Student: The target is a YpoC family protein from Neobacillus, possibly just one domain of it.

Target sequence: MNNRGEAVAAILAEWEGIQKQLAPLFRARDSKNTKKWMERGINLYLQFLYLTNHETYPPINRKRYDQFLFKPVNLEERIEFIKSRPEFYPSYRQLTELMNEQEKQFAKSNIKKKSSRQ

Starting nanobody, numbered sequentially rather than by an antibody scheme: EVQLVESGGGLVQPGGSLRLSCAASGRTDSINAMAWFRQAPGQEREFVAGIGWVSGYTLYADSVRGRFTNSRDNSKNTLYLQMNSLRAEDTAVYYCAAIDLGRGLSGRSTEQYHYWGQGTLVTVSS

Predicted structure:
Amino acid sequence: MNNRGEAVAAILAEWEGIQKQLAPLFRARDSKNTKKWMERGINLYLQFLYLTNHETYPPINRKRYDQFLFKPVNLEERIEFIKSRPEFYPSYRQLTELMNEQEKQFAKSNIKKKSSRQ
Amino acid sequence: EVQLVESGGGLVQPGGSLRLSCAASGRTDSINAMAWFRQAPGQEREFVAGIGWVSGYTLYADSVRGRFTNSRDNSKNTLYLQMNSLRAEDTAVYYCAAIDLGRGLSGRSTEQYHYWGQGTLVTVSS
Repeated sequence: MNNRGEAVAAILAEWEGIQKQLAPLFRARDSKNTKKWMERGINLYLQFLYLTNHETYPPINRKRYDQFLFKPVNLEERIEFIKSRPEFYPSYRQLTELMNEQEKQFAKSNIKKKSSRQ
Repeated sequence: EVQLVESGGGLVQPGGSLRLSCAASGRTDSINAMAWFRQAPGQEREFVAGIGWVSGYTLYADSVRGRFTNSRDNSKNTLYLQMNSLRAEDTAVYYCAAIDLGRGLSGRSTEQYHYWGQGTLVTVSS
């Protein structure tokens, strides 16, 4: 497993751990701790986005979302939705979708990289 | 705001074992990942092993894979490095490091780490 593959495995393992923390917090409507763990999840997603696009995280200069080749559709709008209401369950569902979609984008980046960059 | 203190270094013969500990204190809820780095005389700090603090997922440098085991005890806010089958080239000052919340997970680059211990010396020699 190469370094990028190891990093993705670490990201997905950490996401599973975050989800285990969030489930009881949503049931208890613990807004403060939900926001805390959702922030961890958002930062993890951004790390995944940057990794997928061969960018260093954290960046020296923040890139606009439209500068990423391998990203979910409507990414900026979806991230803004999550950040505005991190304690709401729809934000968690959206973040879960972004994580799943980014994993697919990572797979695409490995295939396209060999055929298009040489 | 996070303080890291290493212990467990010492002198050991080739083939021997040591267990390093790194106790974290202060705002430990801001720790996202931890790692061990080492620095031999005349060399730059190099990554040894990293761990995601929530998941426990561990990354290893190729030079230590199969010989070193990284683990953590979140109830004690302590990171461990079990070092087996030690070799002369493992001689170094071993540093514990941590990544702050929002900066990512365990990585192999020193620039990712915000908190550092003062180090513990490991000498592998007959």

Where is the site?

Tutor: It is mostly helical, taking in the target's stretch from Asn3 to Gln21, a helix carrying Lys36, Trp37, Arg40 and Gln47, and a loop with Tyr57 and Pro58. All structures and outcomes here are computed predictions, and real binding may differ.

Student: In the binder's CDR2, Ser55 lies against the target's Ala13 and Glu14 and hydrogen-bonds to that glutamate. What does Ser55Arg do?

Tutor: It scores far below the starting design, which remains the running best. No reliable pose emerges. Arginine might seem a natural partner for glutamate, but it is probably too long for a spot where serine fits closely.

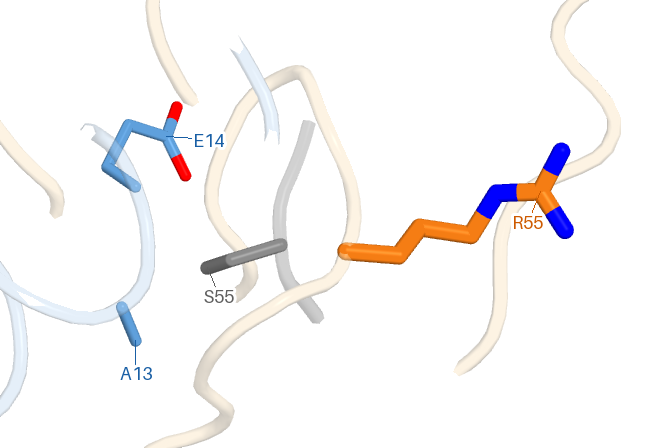
Ser55Arg beside the target's Ala13 and Glu14, with the old side chain gray, the new one orange and target residues blue. Throughout, dashed lines are the polar contacts of just the one model drawn; the text counts only contacts that most of the models share.

Student: Gly52, also in CDR2, only grazes the target's Glu14. How about Gly52Thr?

Tutor: This mutant is predicted to bind better and becomes the running best. Thr52 hydrogen-bonds to Glu14, although the binder's Ser55 stops packing against that residue. A short side chain with a hydroxyl seems to suit the carboxylate.

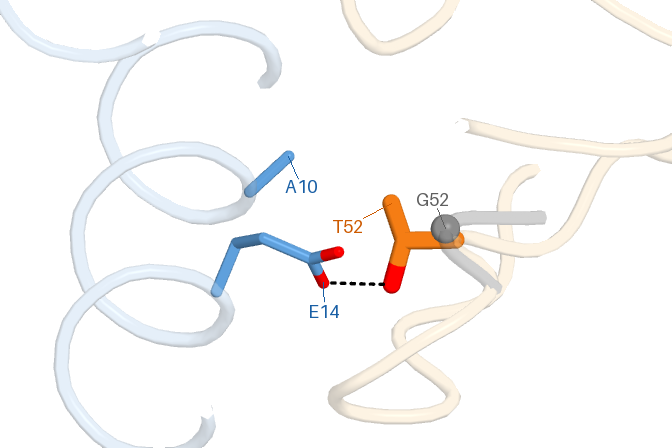
Gly52Thr with the target's Ala10 and Glu14.

Student: Its neighbor Trp53 has only slight contact with the target's Glu14. What happens with Trp53Leu?

Tutor: It ranks about level with the running best and is not kept. Leucine is just as marginal to Glu14, suggesting that the large ring adds little to the interface.

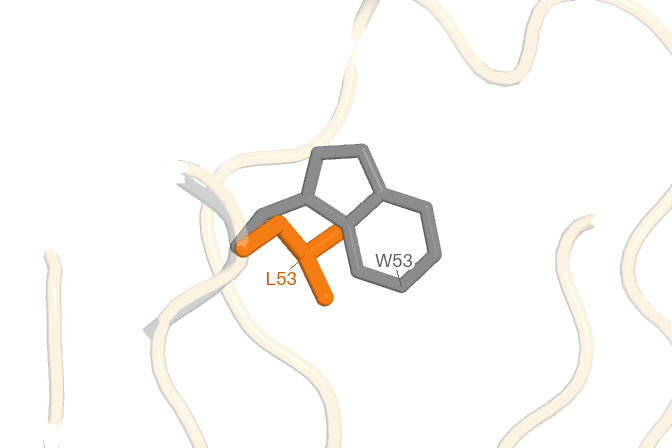
Trp53Leu, with no target residue near enough to draw.

Student: Asp29 in CDR1 forms a salt bridge with the target's Lys36 and a backbone hydrogen bond with Arg40, while Leu101 in CDR3 rests against Arg40. What about Asp29Tyr+Leu101Asp?

Tutor: The pair underperforms in silico, so both substitutions are dropped. Tyr29 merely brushes Arg40, and Asp101 finds no lasting partner. Losing the charge pair, the nonpolar packing on arginine's long side chain, or both could be responsible.

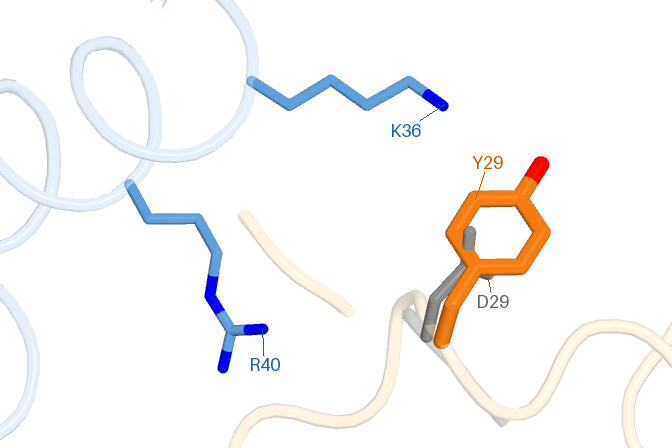
Asp29Tyr with the target's Lys36 and Arg40.

Student: The binder's Tyr57, in CDR2, covers the target's Ala9, Ala10 and Ala13, and Trp53 still skims Glu14. How does Trp53Leu+Tyr57Phe fare?

Tutor: It scores above the running best, and both substitutions carry forward. Phe57 covers the same alanines, and Leu53 stays peripheral. Since Trp53Leu alone changed little, Tyr57Phe is the likelier cause. Alanine methyl groups offer a hydroxyl nothing to bond with, which may favor the plain ring.

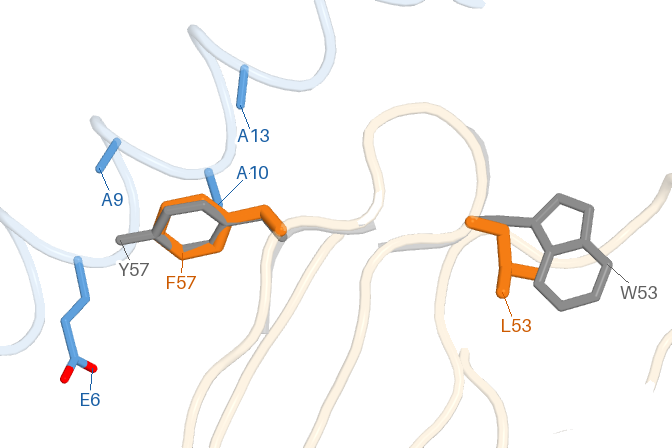
Trp53Leu+Tyr57Phe with the target's Glu6, Ala9, Ala10 and Ala13.

Student: Asn32 in CDR1 hydrogen-bonds to the target's Arg40, and Gly102 in CDR3 lightly touches the target's Asn43, Tyr57 and Pro58. What comes of Asn32Glu+Gly102Pro?

Tutor: Predicted binding is much worse, and neither is kept. The model cannot place the binder with confidence. Proline may force an awkward bend in CDR3, or the longer, charged glutamate may not fit, but their effects cannot be separated.

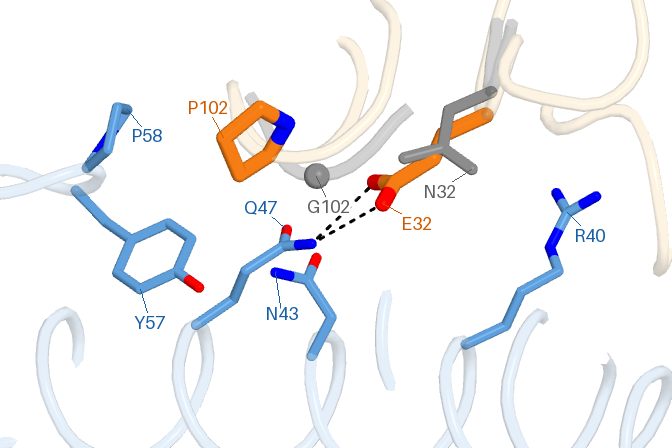
Asn32Glu+Gly102Pro with the target's Arg40, Asn43, Gln47, Tyr57 and Pro58.

Student: In CDR2, Thr52 bonds to the target's Glu14. Val54 does so through its backbone and nestles against Glu14, Gly17 and Trp37. What of Thr52Ser+Val54Glu?

Tutor: This mutant ranks far worse, with no trustworthy pose, and the running best stands. Glu54 would bring a negative charge into a partly nonpolar niche beside Glu14. That is a plausible cause, though losing threonine's methyl group could also matter.

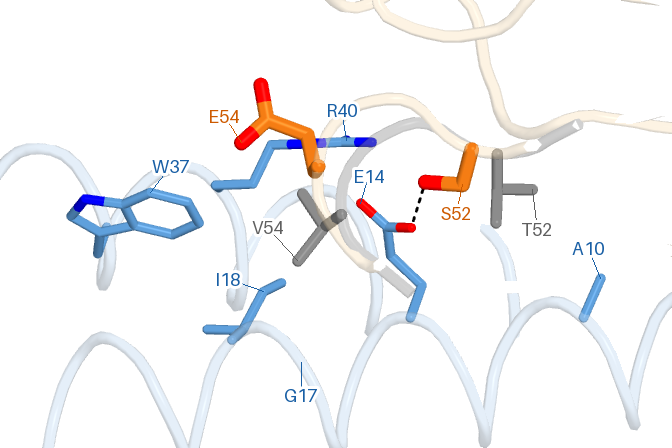
Thr52Ser+Val54Glu with the target's Ala10, Glu14, Gly17, Ile18, Trp37 and Arg40.

Student: The binder's Gly102 sits at the fringe of the target's Asn43, Tyr57 and Pro58. What does Gly102Leu do?

Tutor: It is predicted to boost binding and becomes the running best. Yet Leu102 only grazes the target's Asn43 and Tyr57, and the binder's Thr52 and Val54 lose their hydrogen bonds to Glu14. The contacts do not explain the gain; perhaps leucine steadies the loop.

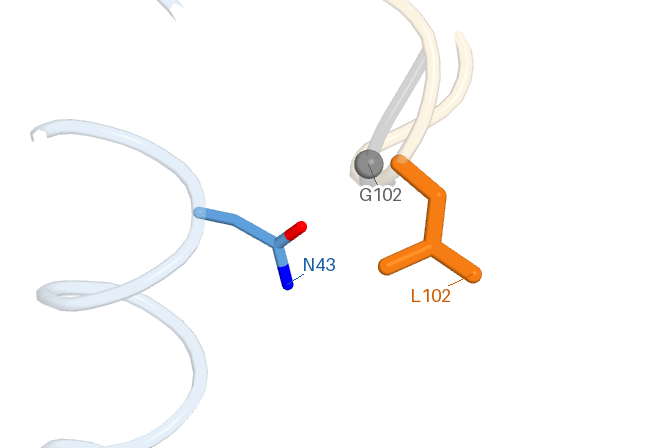
Gly102Leu with the target's Asn43.

Student: Also in CDR3, Asp100 has no stable target contact, and Ser106 brushes the target's Ala7 and Ala10. How about Asp100Ser+Ser106Asn?

Tutor: Together they score below the running best and are discarded. Ser100 remains without a partner, and Asn106 just reaches the target's Asn3. The binder's Thr52 and Val54 regain their bonds to Glu14, so those bonds alone evidently do not decide the ranking. The cause of the decline is unclear.

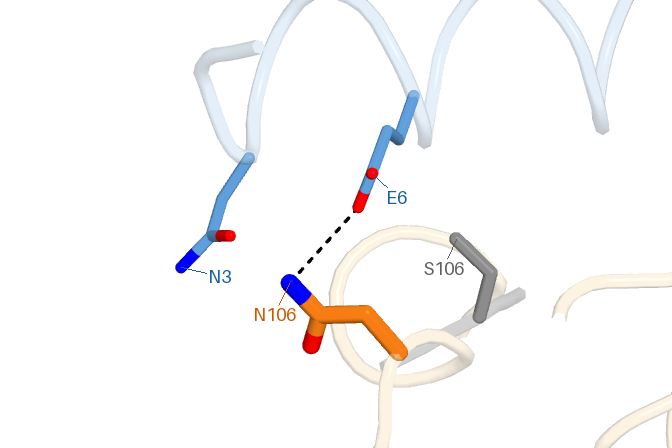
Ser106Asn with the target's Asn3 and Glu6, the old binder laid onto the new pose.

Student: The binder's Phe57 now lies on the target's Ala9 and Ala10. What happens with Phe57Leu?

Tutor: It underperforms badly in silico, so phenylalanine stays. Leu57 holds on to Ala10 only. Being hydrophobic is apparently not enough: a broad ring, as in tyrosine or phenylalanine, probably spans this flat helix face better.

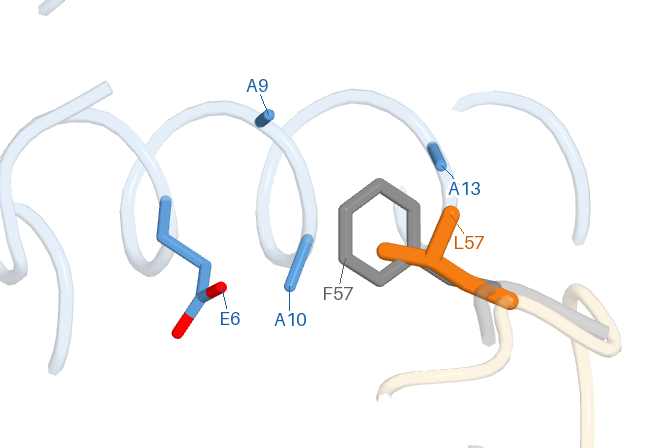
Phe57Leu with the target's Glu6, Ala9, Ala10 and Ala13.

Student: His114, near the end of CDR3, makes no persistent contact with the target. What about His114Ala?

Tutor: The mutant ranks much worse and is set aside. Ala114 makes no steady contact either, while hydrogen bonds return from the binder's Asp29 to Arg40 and from its Thr52 and Val54 to Glu14. Nothing there accounts for the drop, though histidine might help support the loop in this design.

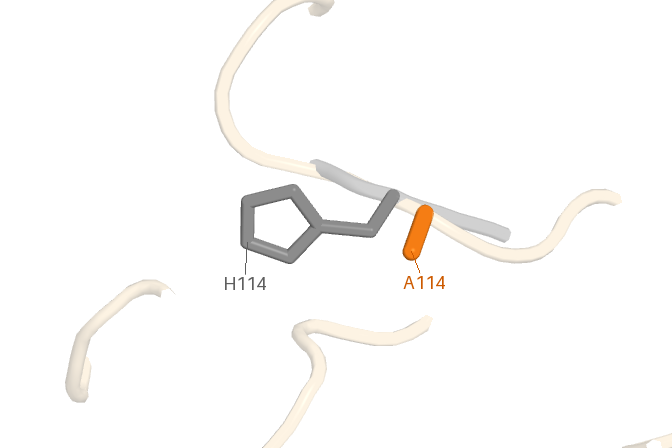
His114Ala, with no target residue within drawing range.

Student: Gly107 in CDR3, like His114, has no steady hold on the target. How does Gly107Phe+His114Ala fare?

Tutor: It outperforms the running best in silico, and both substitutions carry forward. Phe107 settles on the target's Ala10, while Ala114 still has no partner. The binder's Thr52 and Val54 bond to Glu14 again, and Thr52 also packs against it. Meanwhile its Asn32 loses the bond to Arg40, and its Leu105 comes off Glu14. Because His114Ala alone scored far lower, the gain points to Phe107, probably through extra nonpolar cover, although it is never tested by itself.

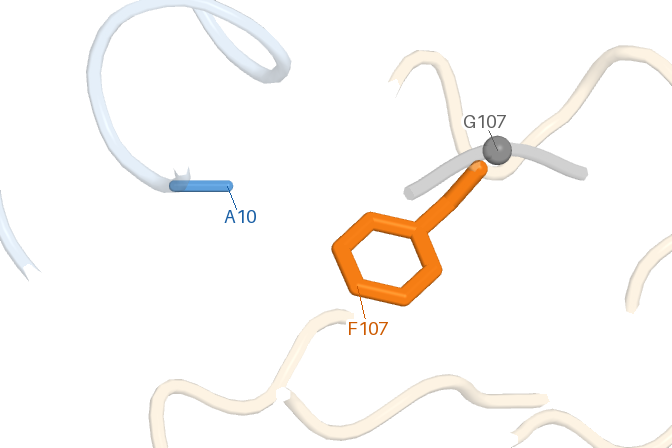
Gly107Phe with the target's Ala10.

Student: So the binder's Thr52 both presses on the target's Glu14 and hydrogen-bonds to it. What does Thr52Glu do?

Tutor: It is predicted to diminish binding sharply, and threonine stays. No dependable pose is found. A larger, negative side chain replaces a hydrogen-bond donor next to a carboxylate, so repulsion and crowding are likely reasons.

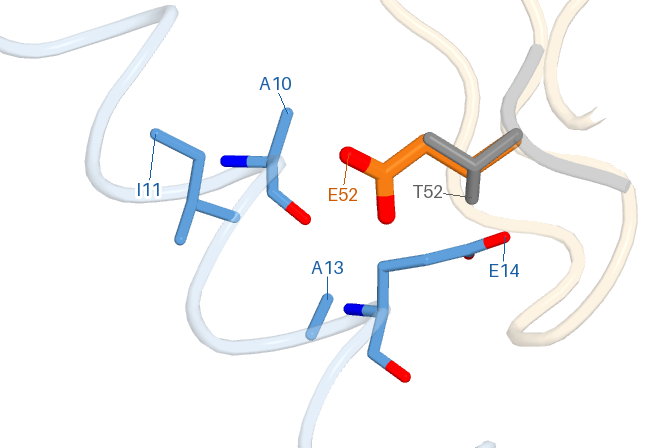
Thr52Glu with the target's Ala10, Ile11, Ala13 and Glu14, the mutant laid onto the earlier design's pose.

Student: The binder's Val54 packs against the target's Glu14, Gly17 and Trp37, with its backbone bonded to Glu14. And Val54Ala?

Tutor: That ranks worse and is not adopted. Ala54 keeps the backbone bond and its contact with Glu14 and Gly17, but falls short of Trp37. The binder's Ser55 gains a bond to the backbone of Ala13, while its Thr52 stops packing on Glu14. Valine's branches seem to fill the niche better.

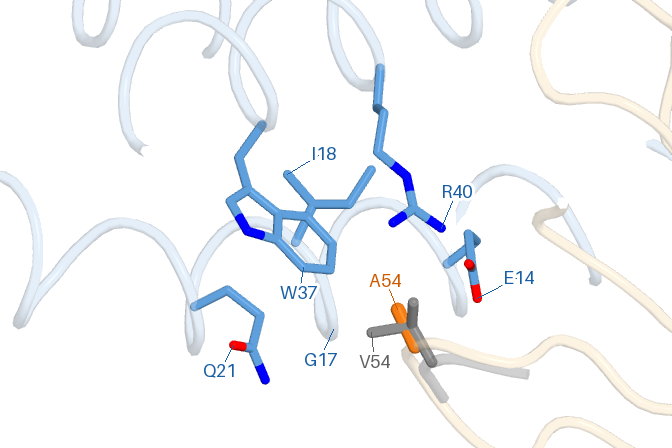
Val54Ala with the target's Glu14, Gly17, Ile18, Gln21, Trp37 and Arg40.

Student: In CDR3, Leu101 leans on the target's Arg40, and Phe107 on its Ala10. What comes of Leu101Ala+Phe107Trp?

Tutor: The pair scores far below the running best, yields no convincing pose and is dropped. Alanine may be too short to reach Arg40, or tryptophan too bulky beside Ala10. Both mutants that replace Leu101 rank lower, but each carries another substitution.

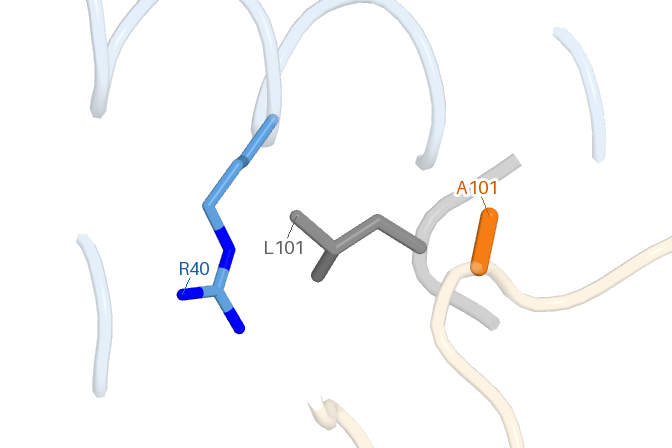
Leu101Ala with the target's Arg40, the mutant laid onto the earlier design's pose.

Student: The binder's Leu102 now skims the target's Tyr57 and Pro58. How about Leu102Met?

Tutor: Predicted binding is essentially unchanged, and leucine stays. Met102 makes the same faint contacts, so this edge position appears to accept either nonpolar side chain.

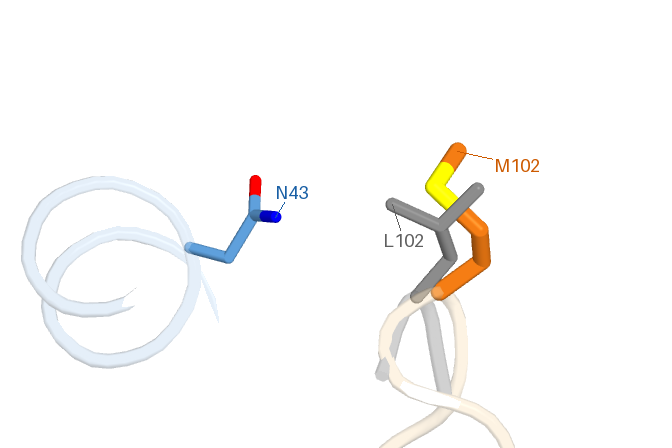
Leu102Met with the target's Asn43.

Student: Gly104 in CDR3 is in slight contact with the target's Gln47, Tyr57 and Pro58. What does Gly104Ala do?

Tutor: It scores about the same as the running best and is not kept. Ala104 packs against the target's Tyr57, and the binder's Leu105 returns to Glu14. There seems to be room for a methyl group, but the added contacts bring no clear benefit.

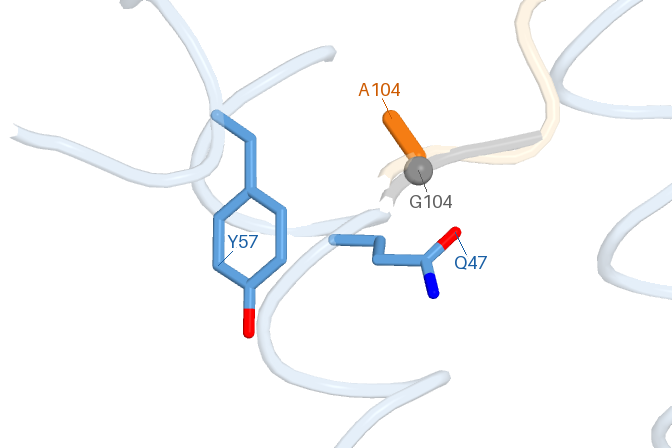
Gly104Ala with the target's Gln47 and Tyr57.

Student: Which design is best overall?

Tutor: The one carrying Gly52Thr+Trp53Leu+Tyr57Phe+Gly102Leu+Gly107Phe+His114Ala. It is predicted to bind far better than the start, with a confidently modelled interface.

Final sequence: EVQLVESGGGLVQPGGSLRLSCAASGRTDSINAMAWFRQAPGQEREFVAGITLVSGFTLYADSVRGRFTNSRDNSKNTLYLQMNSLRAEDTAVYYCAAIDLLRGLSFRSTEQYAYWGQGTLVTVSS

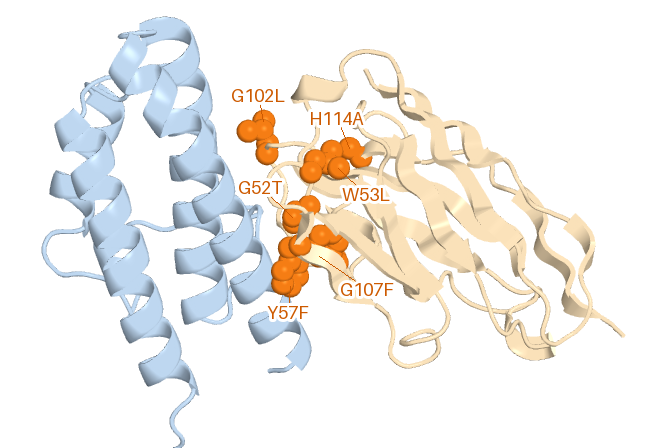
The whole final complex, with the target pale blue, the binder pale orange and side chains that differ from the start as orange spheres.

Student: What does this target want from a binder?

Tutor: The predictions favor nonpolar cover for the target's Ala9, Ala10 and Ala13, with phenylalanine at binder position 57 and another at 107 over Ala10. Around the target's Glu14, they favor the binder's small hydroxyl-bearing Thr52 and Ser55, with Val54 reaching Trp37.

Further out, the binder's Leu101 packs on Arg40 and its Asp29 pairs with Lys36, though neither is tested alone. Its Arg108 forms a salt bridge with the target's Glu6, Leu59 packs on that glutamate, and Leu105 covers Ala10 and Ile11. The backbones of its Arg103 and Leu105 bond to Gln47. These last positions are never varied, so their ideal side chains are unknown. Binder positions 53, 102 and 104 tolerate some change.

The predictions argue against acidic or long side chains crowding Glu14, against shrinking the binder's Val54, and against trading its Phe57 ring for leucine. They also warn against treating residues that miss the target, such as the binder's His114, as free to change.